Designing an antibody Fv against an Ssb-like OB fold protein

The target is an OB fold domain from the Ssb-like family of single-stranded DNA binding proteins.

Target sequence: MTIEDAKNQRSDITLQGTIEEKGEPRTVNTKYGETQVCDSYLKDETGRIKLTLWGEDIEKVKNGDTVSIQGAYTTTFRNEVQLNVPKKNGKLEVISN

Starting antibody: VH: QVQLQHSGGGLEQPGGSLRISCAASGFTSSNYDDSWVRQAPGKGLQWVSTILSSDGSTHYADSVRGRFTVSRDTSKNMVYLQMNSLRVEDTALYYCVKEDPLEDFWGQGTLVTVSS VL: DIQMTQSPATLSVSPGETVTLSCRASQSVGDGLAWYRHKAGQAPMILVSGLYPDASGAPARFSGSGYGTEFTLTITSLQSEDFAVYYCLQIYTNFLTFGQGTKVEVK

Computed backbone of the complex, before any changes:
């Protein structure tokens, strides 16, 4: 599906896109302990969506990489839809550099 | 260590003006939105205003729109709330808040009292 | 503005009990709801955010659920610091709205 399709779907989101505007990692506390999080965007021909990168996914990707995402979900914060890849049943893979 | 230090506050008459401020220190990221939240005596929490980190746009609760102005000076790590045309119902403890979708940080609050 | 209505207004319970607090939105806020605990003399503390349900730093005894207009906060095994006022906050729009609060007090 496209990014514009994904913005209208809550869960079970499968899509591909190009990473852009990857920010600096920062440390946050979760109920599972400290981890790192990094803001980024995922872009395709229909638009872009905020993508939060967690833990080991941060080091997997760089700006310009094309990634495949499976099992993702969306949330909305202050009128901006964002995409998240859950640790359980979600997957992010680099498919081209 | 992150810290939000309030200053300003005090007693004003209805129709008067007051500026309150909040100094931030110890923050390593600039991606937080800045909000003001207040609590009137015996009442719950009320959001007042936000200035967004992304584009600097400002947003206000209906009860203060046109009377209050939120601003910040990023070079000094300061957030301000200019309160004009004060009303008795603006009497509250005012908190500054730095926030994003994952976490927030609150100041200790400063008291603003509006009475004749 | 989106109105947030909390219930009950007050809840009297004993330490160690499990409680469920409710929050209703006047229109859909999707997942954009957060819960706060506010103890007198302290700043409010965020407990749960629907945006990142597994990323909260709050103790595990706090769990939130809901989507759209109906939301709950469950607190298991109430501790002494949990006797406080709880607020829901919609963060879905740029015009944030707190509920009126639920006071949890010792029986």
């Amino acid at each position: 599906m496209t990014i514009e399709d994904a913005k209208n779907q809550r869960s079970d989101i499968t899509l591909q896109g190009t990473i852009e505007e990857k920010g600096e990692p920062r440390t946050v506390n979760t109920k599972y302990g400290e981890t790192q999080v990094c803001d980024s965007y995922l872009k395709d021909e229909t638009g872009r969506i905020k993508l939060t990168l967690w833990g080991e996914d941060i080091e997997k990707v760089k700006n310009g990489d094309t990634v495949s995402i499976q099992g993702a979900y969306t949330t909305t914060f202050r009128n901006e839809v964002q995409l998240n890849v859950p640790k359980k049943n979600g997957k992010l893979e680099v498919i081209s550099n | 260590q992150v810290q939000l230090q309030h200053s300003g506050g005090g007693l004003e008459q209805p129709g008067g003006s007051l500026r309150i401020s909040c100094a931030a220190s110890g923050f390593t990221s600039s991606n937080y939105d800045d909000s003001w939240v207040r609590q009137a005596p015996g009442k719950g929490l009320q959001w007042v205003s936000t200035i967004l980190s992304s584009d600097g746009s400002t947003h206000y609760a209906d009860s203060v729109r046109g009377r209050f102005t939120v601003s910040r000076d990023t070079s000094k790590n300061m957030v301000y709330l200019q309160m004009n045309s004060l009303r008795v119902e603006d009497t509250a403890l005012y908190y500054c808040v730095k926030e994003d979708p994952l976490e927030d940080f609150w100041g200790q609050g400063t008291l603003v009292t509006v009475s004749s | 503005d989106i109105q947030m209505t909390q219930s009950p207004a007050t809840l009297s319970v004993s330490p160690g009990e499990t409680v469920t607090l409710s929050c209703r939105a006047s229109q859909s806020v999707g997942d954009g709801l957060a819960w706060y605990r506010h103890k007198a003399g302290q700043a409010p503390m965020i407990l749960v955010s629907g945006l990142y349900p597994d990323a909260s730093g709050a103790p595990a005894r706090f769990s939130g659920s809901g989507y759209g207009t109906e939301f709950t906060l469950t607190i298991t095994s109430l501790q002494s610091e949990d006797f406080a006022v709880y607020y829901c906050l919609q963060i879905y729009t740029n015009f944030l709205t707190f509920g009126q609060g639920t006071k949890v007090e010792v029986k």

The site includes target strands bearing Arg26, Val37, Trp54, Thr75, Thr76 and Phe77, and loops bearing Arg10, Lys31, Arg78 and Asn79. Numbering is sequential along each chain, and antibody residues are marked heavy or light. All structures and changes in binding here are predictions, not measurements.

1. Light Thr93, in CDR-L3, only grazes target Arg78 and Asn79. What does the swap T93S do? Result: Predicted binding is essentially unchanged, and the starting design stays. Serine grazes the same residues, so the lost methyl group probably contributes little.

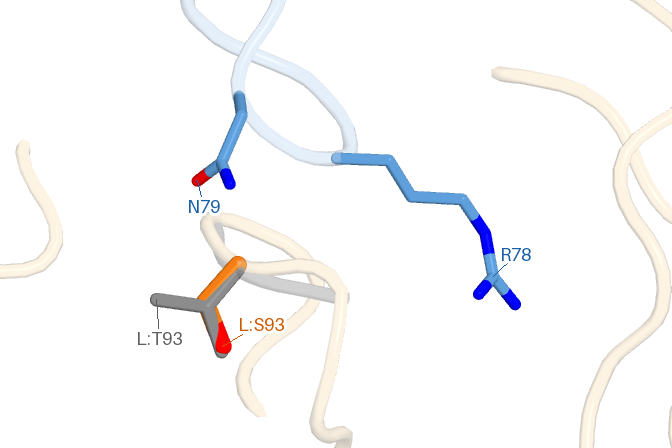
Light T93S beside target Arg78 and Asn79, with the old side chain gray, the new one orange and target residues blue. Dashes in these pictures mark polar contacts in a single prediction; the discussion ignores those that don't recur across predictions.

2. Light Asn94 rests against target Arg78. How does N94D fare? Result: Computed binding holds level, and the swap is not kept. The aspartate hydrogen-bonds to target Asn79 instead of pairing with the arginine, apparently an even trade.

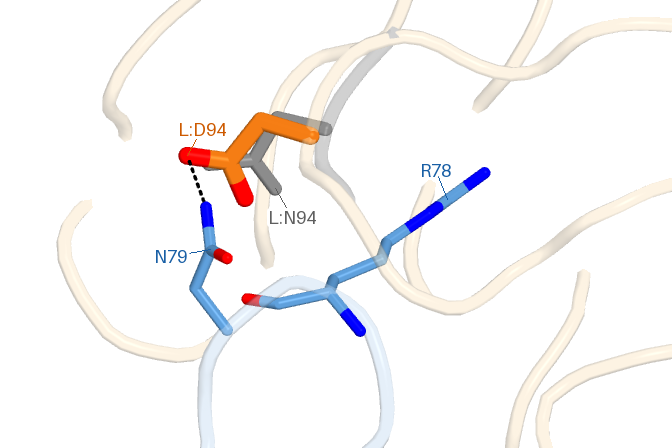
Light N94D with target Arg78 and Asn79.

3. Heavy Leu102, in CDR-H3, packs against target Val37 and Trp54. What follows from L102S? Result: Predicted binding is weaker, so leucine stays. Serine only brushes target Val28 and Trp54, and is probably too small and polar to cover this hydrophobic patch.

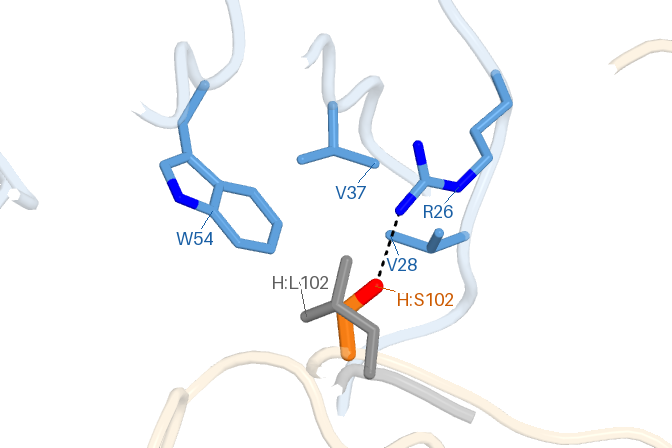
Heavy L102S with target Arg26, Val28, Val37 and Trp54.

4. Light Asp31 forms a salt bridge with target Arg10 and touches Thr75, while light Leu51 lies against target Thr75 and Phe77. What happens with D31H and L51Y together? Result: Computed binding goes down, and neither swap is kept. Tyrosine retains the leucine's contacts and adds a hydrogen bond to the target Thr76 backbone. Histidine still touches Thr75 but loses the salt bridge, a plausible cause that this pair cannot isolate.

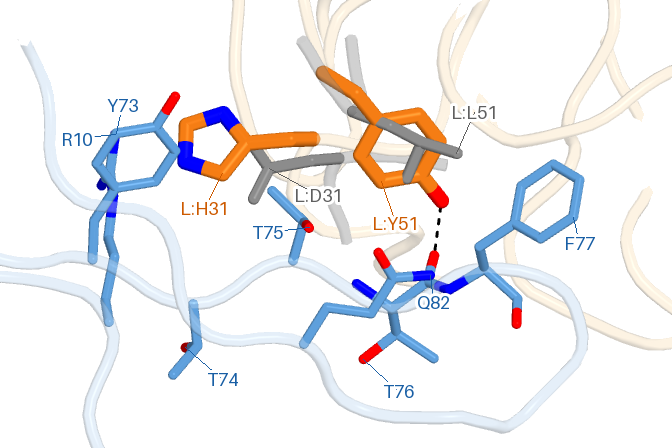
Light D31H and L51Y with target residues including Arg10, Thr75, Thr76 and Phe77.

5. Heavy Glu99, in CDR-H3, makes a salt bridge with target Arg78. What is the effect of E99D? Result: The modelled interface improves, making this the best design so far. Aspartate keeps the bridge, and elsewhere heavy Asn31 gains a hydrogen bond to target Asp39 and heavy Glu103 meets target Val28. The shorter acid may let the surrounding loops settle more favorably.

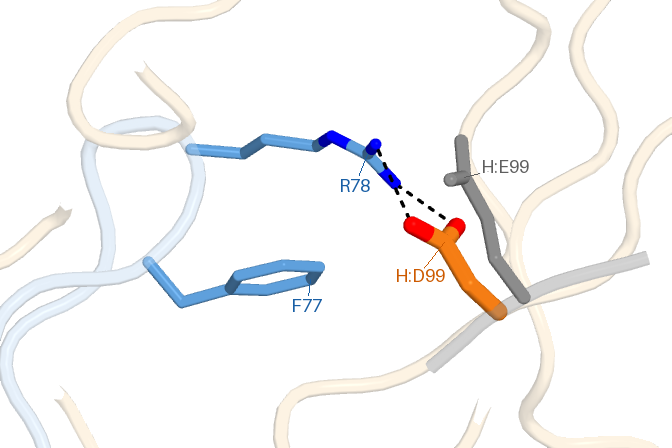
Heavy E99D with target Phe77 and Arg78.

6. Heavy Ser29, in CDR-H1, makes only glancing contact with target Arg26. What does S29D change? Result: Predicted binding stays about the same, and serine remains. The aspartate forms no salt bridge and lies near the like charge of target Asp39, which may offset any attraction to the arginine.

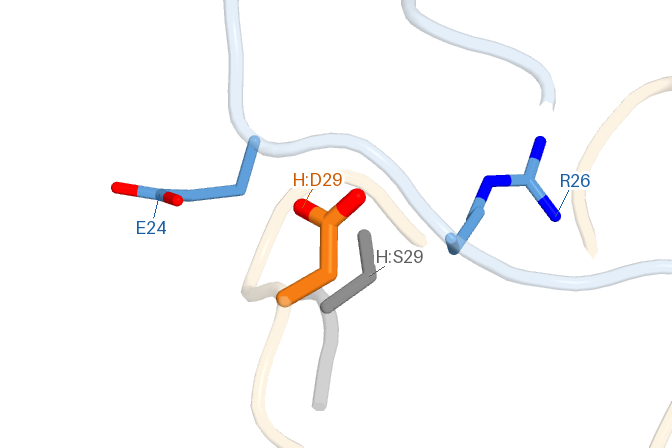
Heavy S29D with target Glu24 and Arg26.

7. Light Tyr92 leans on target Thr76, and its backbone hydrogen-bonds to the backbones of target Arg78 and Asn79. How does Y92L compare? Result: Computed binding hardly moves, so the swap is set aside. Leucine preserves both the packing and the backbone bonds, suggesting that an aromatic ring is not required.

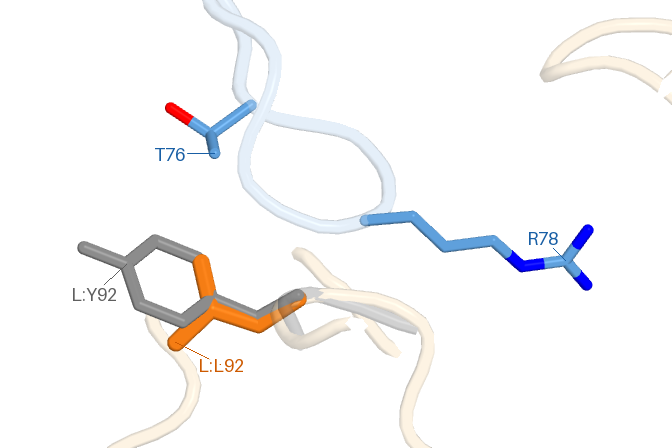
Light Y92L with target Thr76 and Arg78.

8. Heavy Leu102 covers target Val37 and Trp54, and light Leu51 contacts target Thr75 and Phe77. What comes of heavy L102D with light L51W? Result: This design is expected to be a much weaker binder and is dropped. Tryptophan keeps the leucine's partners. The aspartate bridges to target Arg26, but loses Trp54 and sits near target Asp39. Lost hydrophobic cover would fit design 3, though the bulky tryptophan may share the blame.

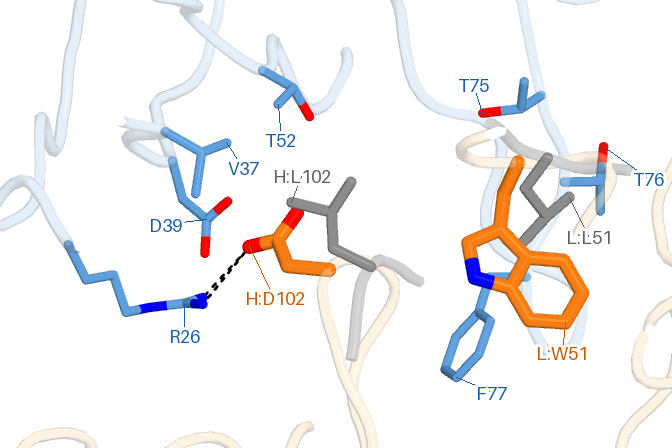
Heavy L102D and light L51W with target residues including Arg26, Val37, Asp39, Thr75 and Phe77.

9. Heavy Tyr32, in CDR-H1, just brushes target Arg26. What does Y32A do? Result: Predicted binding is far weaker, and tyrosine stays. Alanine makes no steady target contact, and heavy Glu103 loses its salt bridge with target Arg26 and its packing on Val28. The tyrosine's own slight contact cannot explain so large a loss; its ring may help hold CDR-H3 in place.

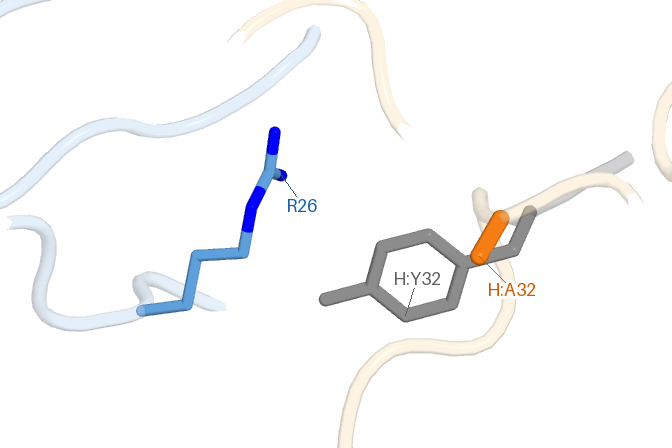
Heavy Y32A with target Arg26.

10. Light Gly32 scarcely reaches target Thr76, and light Leu51 packs against target Thr75 and Phe77. What happens with G32S and L51Y? Result: Computed binding goes up, and both swaps join E99D in the best design so far. Serine hydrogen-bonds to the Thr76 backbone, while tyrosine keeps the leucine's partners. The added hydrogen bond is a plausible reason, but neither swap is tested alone.

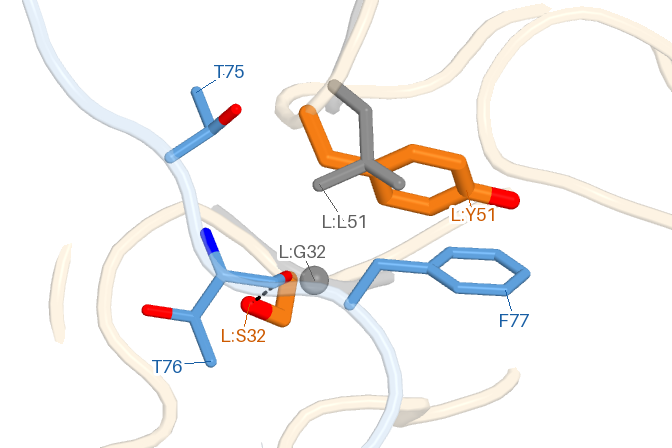
Light G32S and L51Y with target Thr75, Thr76 and Phe77.

11. Heavy Asp99 pairs with target Arg78, and light Tyr51 lies against target Thr75 and Phe77. How do heavy D99I and light Y51L fare together? Result: The modelled interface deteriorates sharply, and both swaps are discarded. Leucine keeps the tyrosine's partners, but isoleucine only skims target Phe77 and Arg78. The missing salt bridge is the likelier cause, although the two effects are not separated.

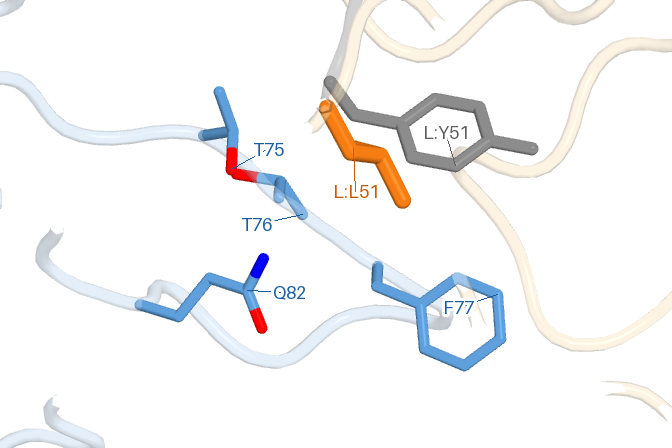
Light Y51L with target Thr75, Thr76, Phe77 and Gln82.

12. Light Tyr92 packs against target Thr76 and shares a backbone hydrogen bond with target Asn79. What follows from Y92D? Result: Predicted binding is weaker, so tyrosine is retained. Aspartate hydrogen-bonds to Asn79 but gives up the Thr76 packing. Since leucine is tolerated in design 7, this position seems to need nonpolar bulk.

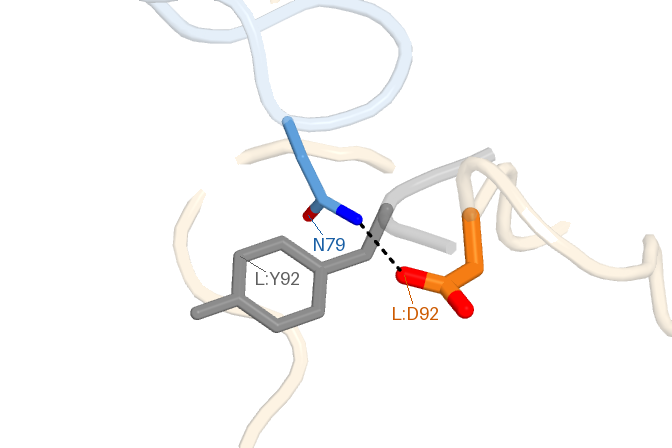
Light Y92D with target Asn79, the old binder laid onto the new pose.

13. Light Leu96, in CDR-L3, rests against target Arg78. What is the effect of L96D? Result: This design is expected to be a stronger binder and becomes the best design so far. Aspartate forms a salt bridge with Arg78, joining heavy Asp33 and Asp99. An arginine can engage several carboxylates, and this one probably suits another acid better than a hydrocarbon neighbor.

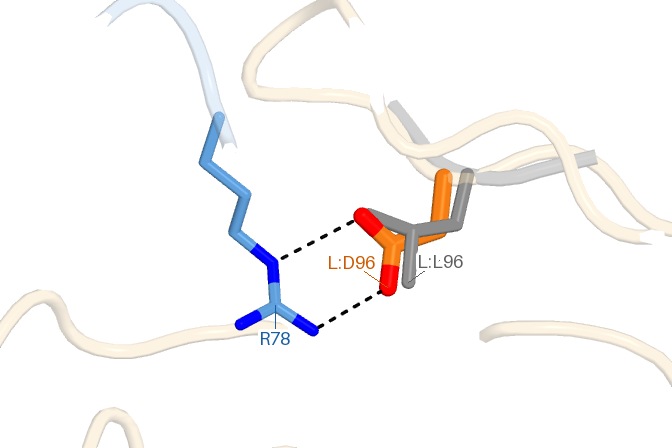
Light L96D with target Arg78.

14. Heavy Asp104, in CDR-H3, has no steady contact with the target. What does D104Q do? Result: Computed binding is about the same, and the swap is not adopted. Glutamine also stays clear of the target, which likely explains why losing the charge matters little.

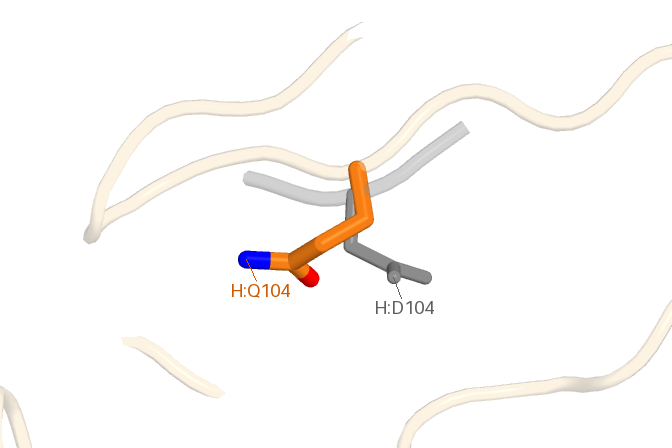
Heavy D104Q, with no target residue close enough to be drawn.

15. Heavy Leu52 touches target Arg78, and light Tyr51 packs against target Phe77. What comes of heavy L52S with light Y51L? Result: The modelled interface neither improves nor deteriorates appreciably, and the best design so far stands. Serine loses contact with the target, while leucine still packs against Phe77. Unless the effects cancel, neither heavy Leu52 nor the light Tyr51 ring is essential, which points toward light Ser32 as the useful change in design 10.

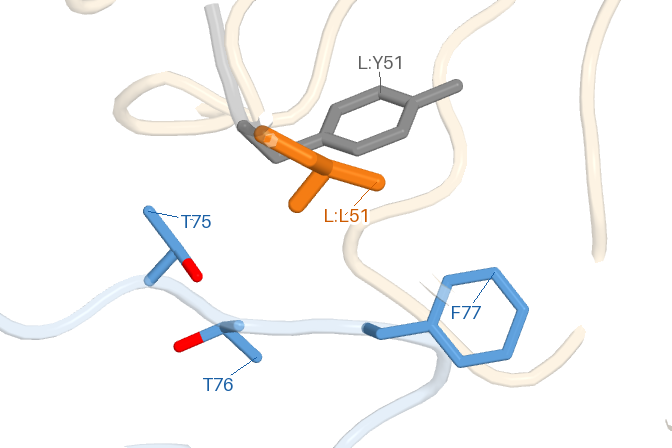
Light Y51L with target Thr75, Thr76 and Phe77.

The best overall is design 13, carrying heavy E99D and light G32S, L51Y and L96D. Its predicted binding is far stronger than the starting antibody's, and its interface is modelled with confidence.

Final antibody: VH: QVQLQHSGGGLEQPGGSLRISCAASGFTSSNYDDSWVRQAPGKGLQWVSTILSSDGSTHYADSVRGRFTVSRDTSKNMVYLQMNSLRVEDTALYYCVKDDPLEDFWGQGTLVTVSS VL: DIQMTQSPATLSVSPGETVTLSCRASQSVGDSLAWYRHKAGQAPMILVSGYYPDASGAPARFSGSGYGTEFTLTITSLQSEDFAVYYCLQIYTNFDTFGQGTKVEVK

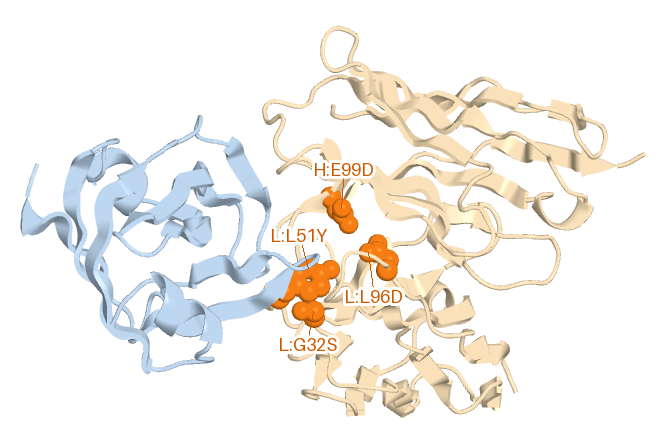
The whole final complex, with the target pale blue, the antibody pale orange and side chains that differ from the start as orange spheres.

The predictions favor a binder that surrounds target Arg78 with short acids, here at heavy 33, heavy 99 and light 96. Other acids meet the remaining basic residues: heavy Asp100 and Glu103 pair with target Arg26, light Asp31 with target Arg10, and light Asp54 with target Lys31.

The predictions also favor nonpolar cover, with leucine at heavy 102 over target Val37 and Trp54, and tyrosine or leucine at light 92 against target Thr76 and at light 51 against target Phe77. Serine at light 32 supplies a hydrogen bond to the Thr76 backbone, and heavy Tyr32 appears to support the contacts around Arg26.

They argue against small polar or acidic residues at heavy 102, aspartate at light 92 and alanine at heavy 32, and probably against removing the acids at heavy 99 and light 31. Extra negative charge brings no computed benefit at heavy 29 or light 94, so an acid is best placed where it can reach a basic partner without displacing needed packing.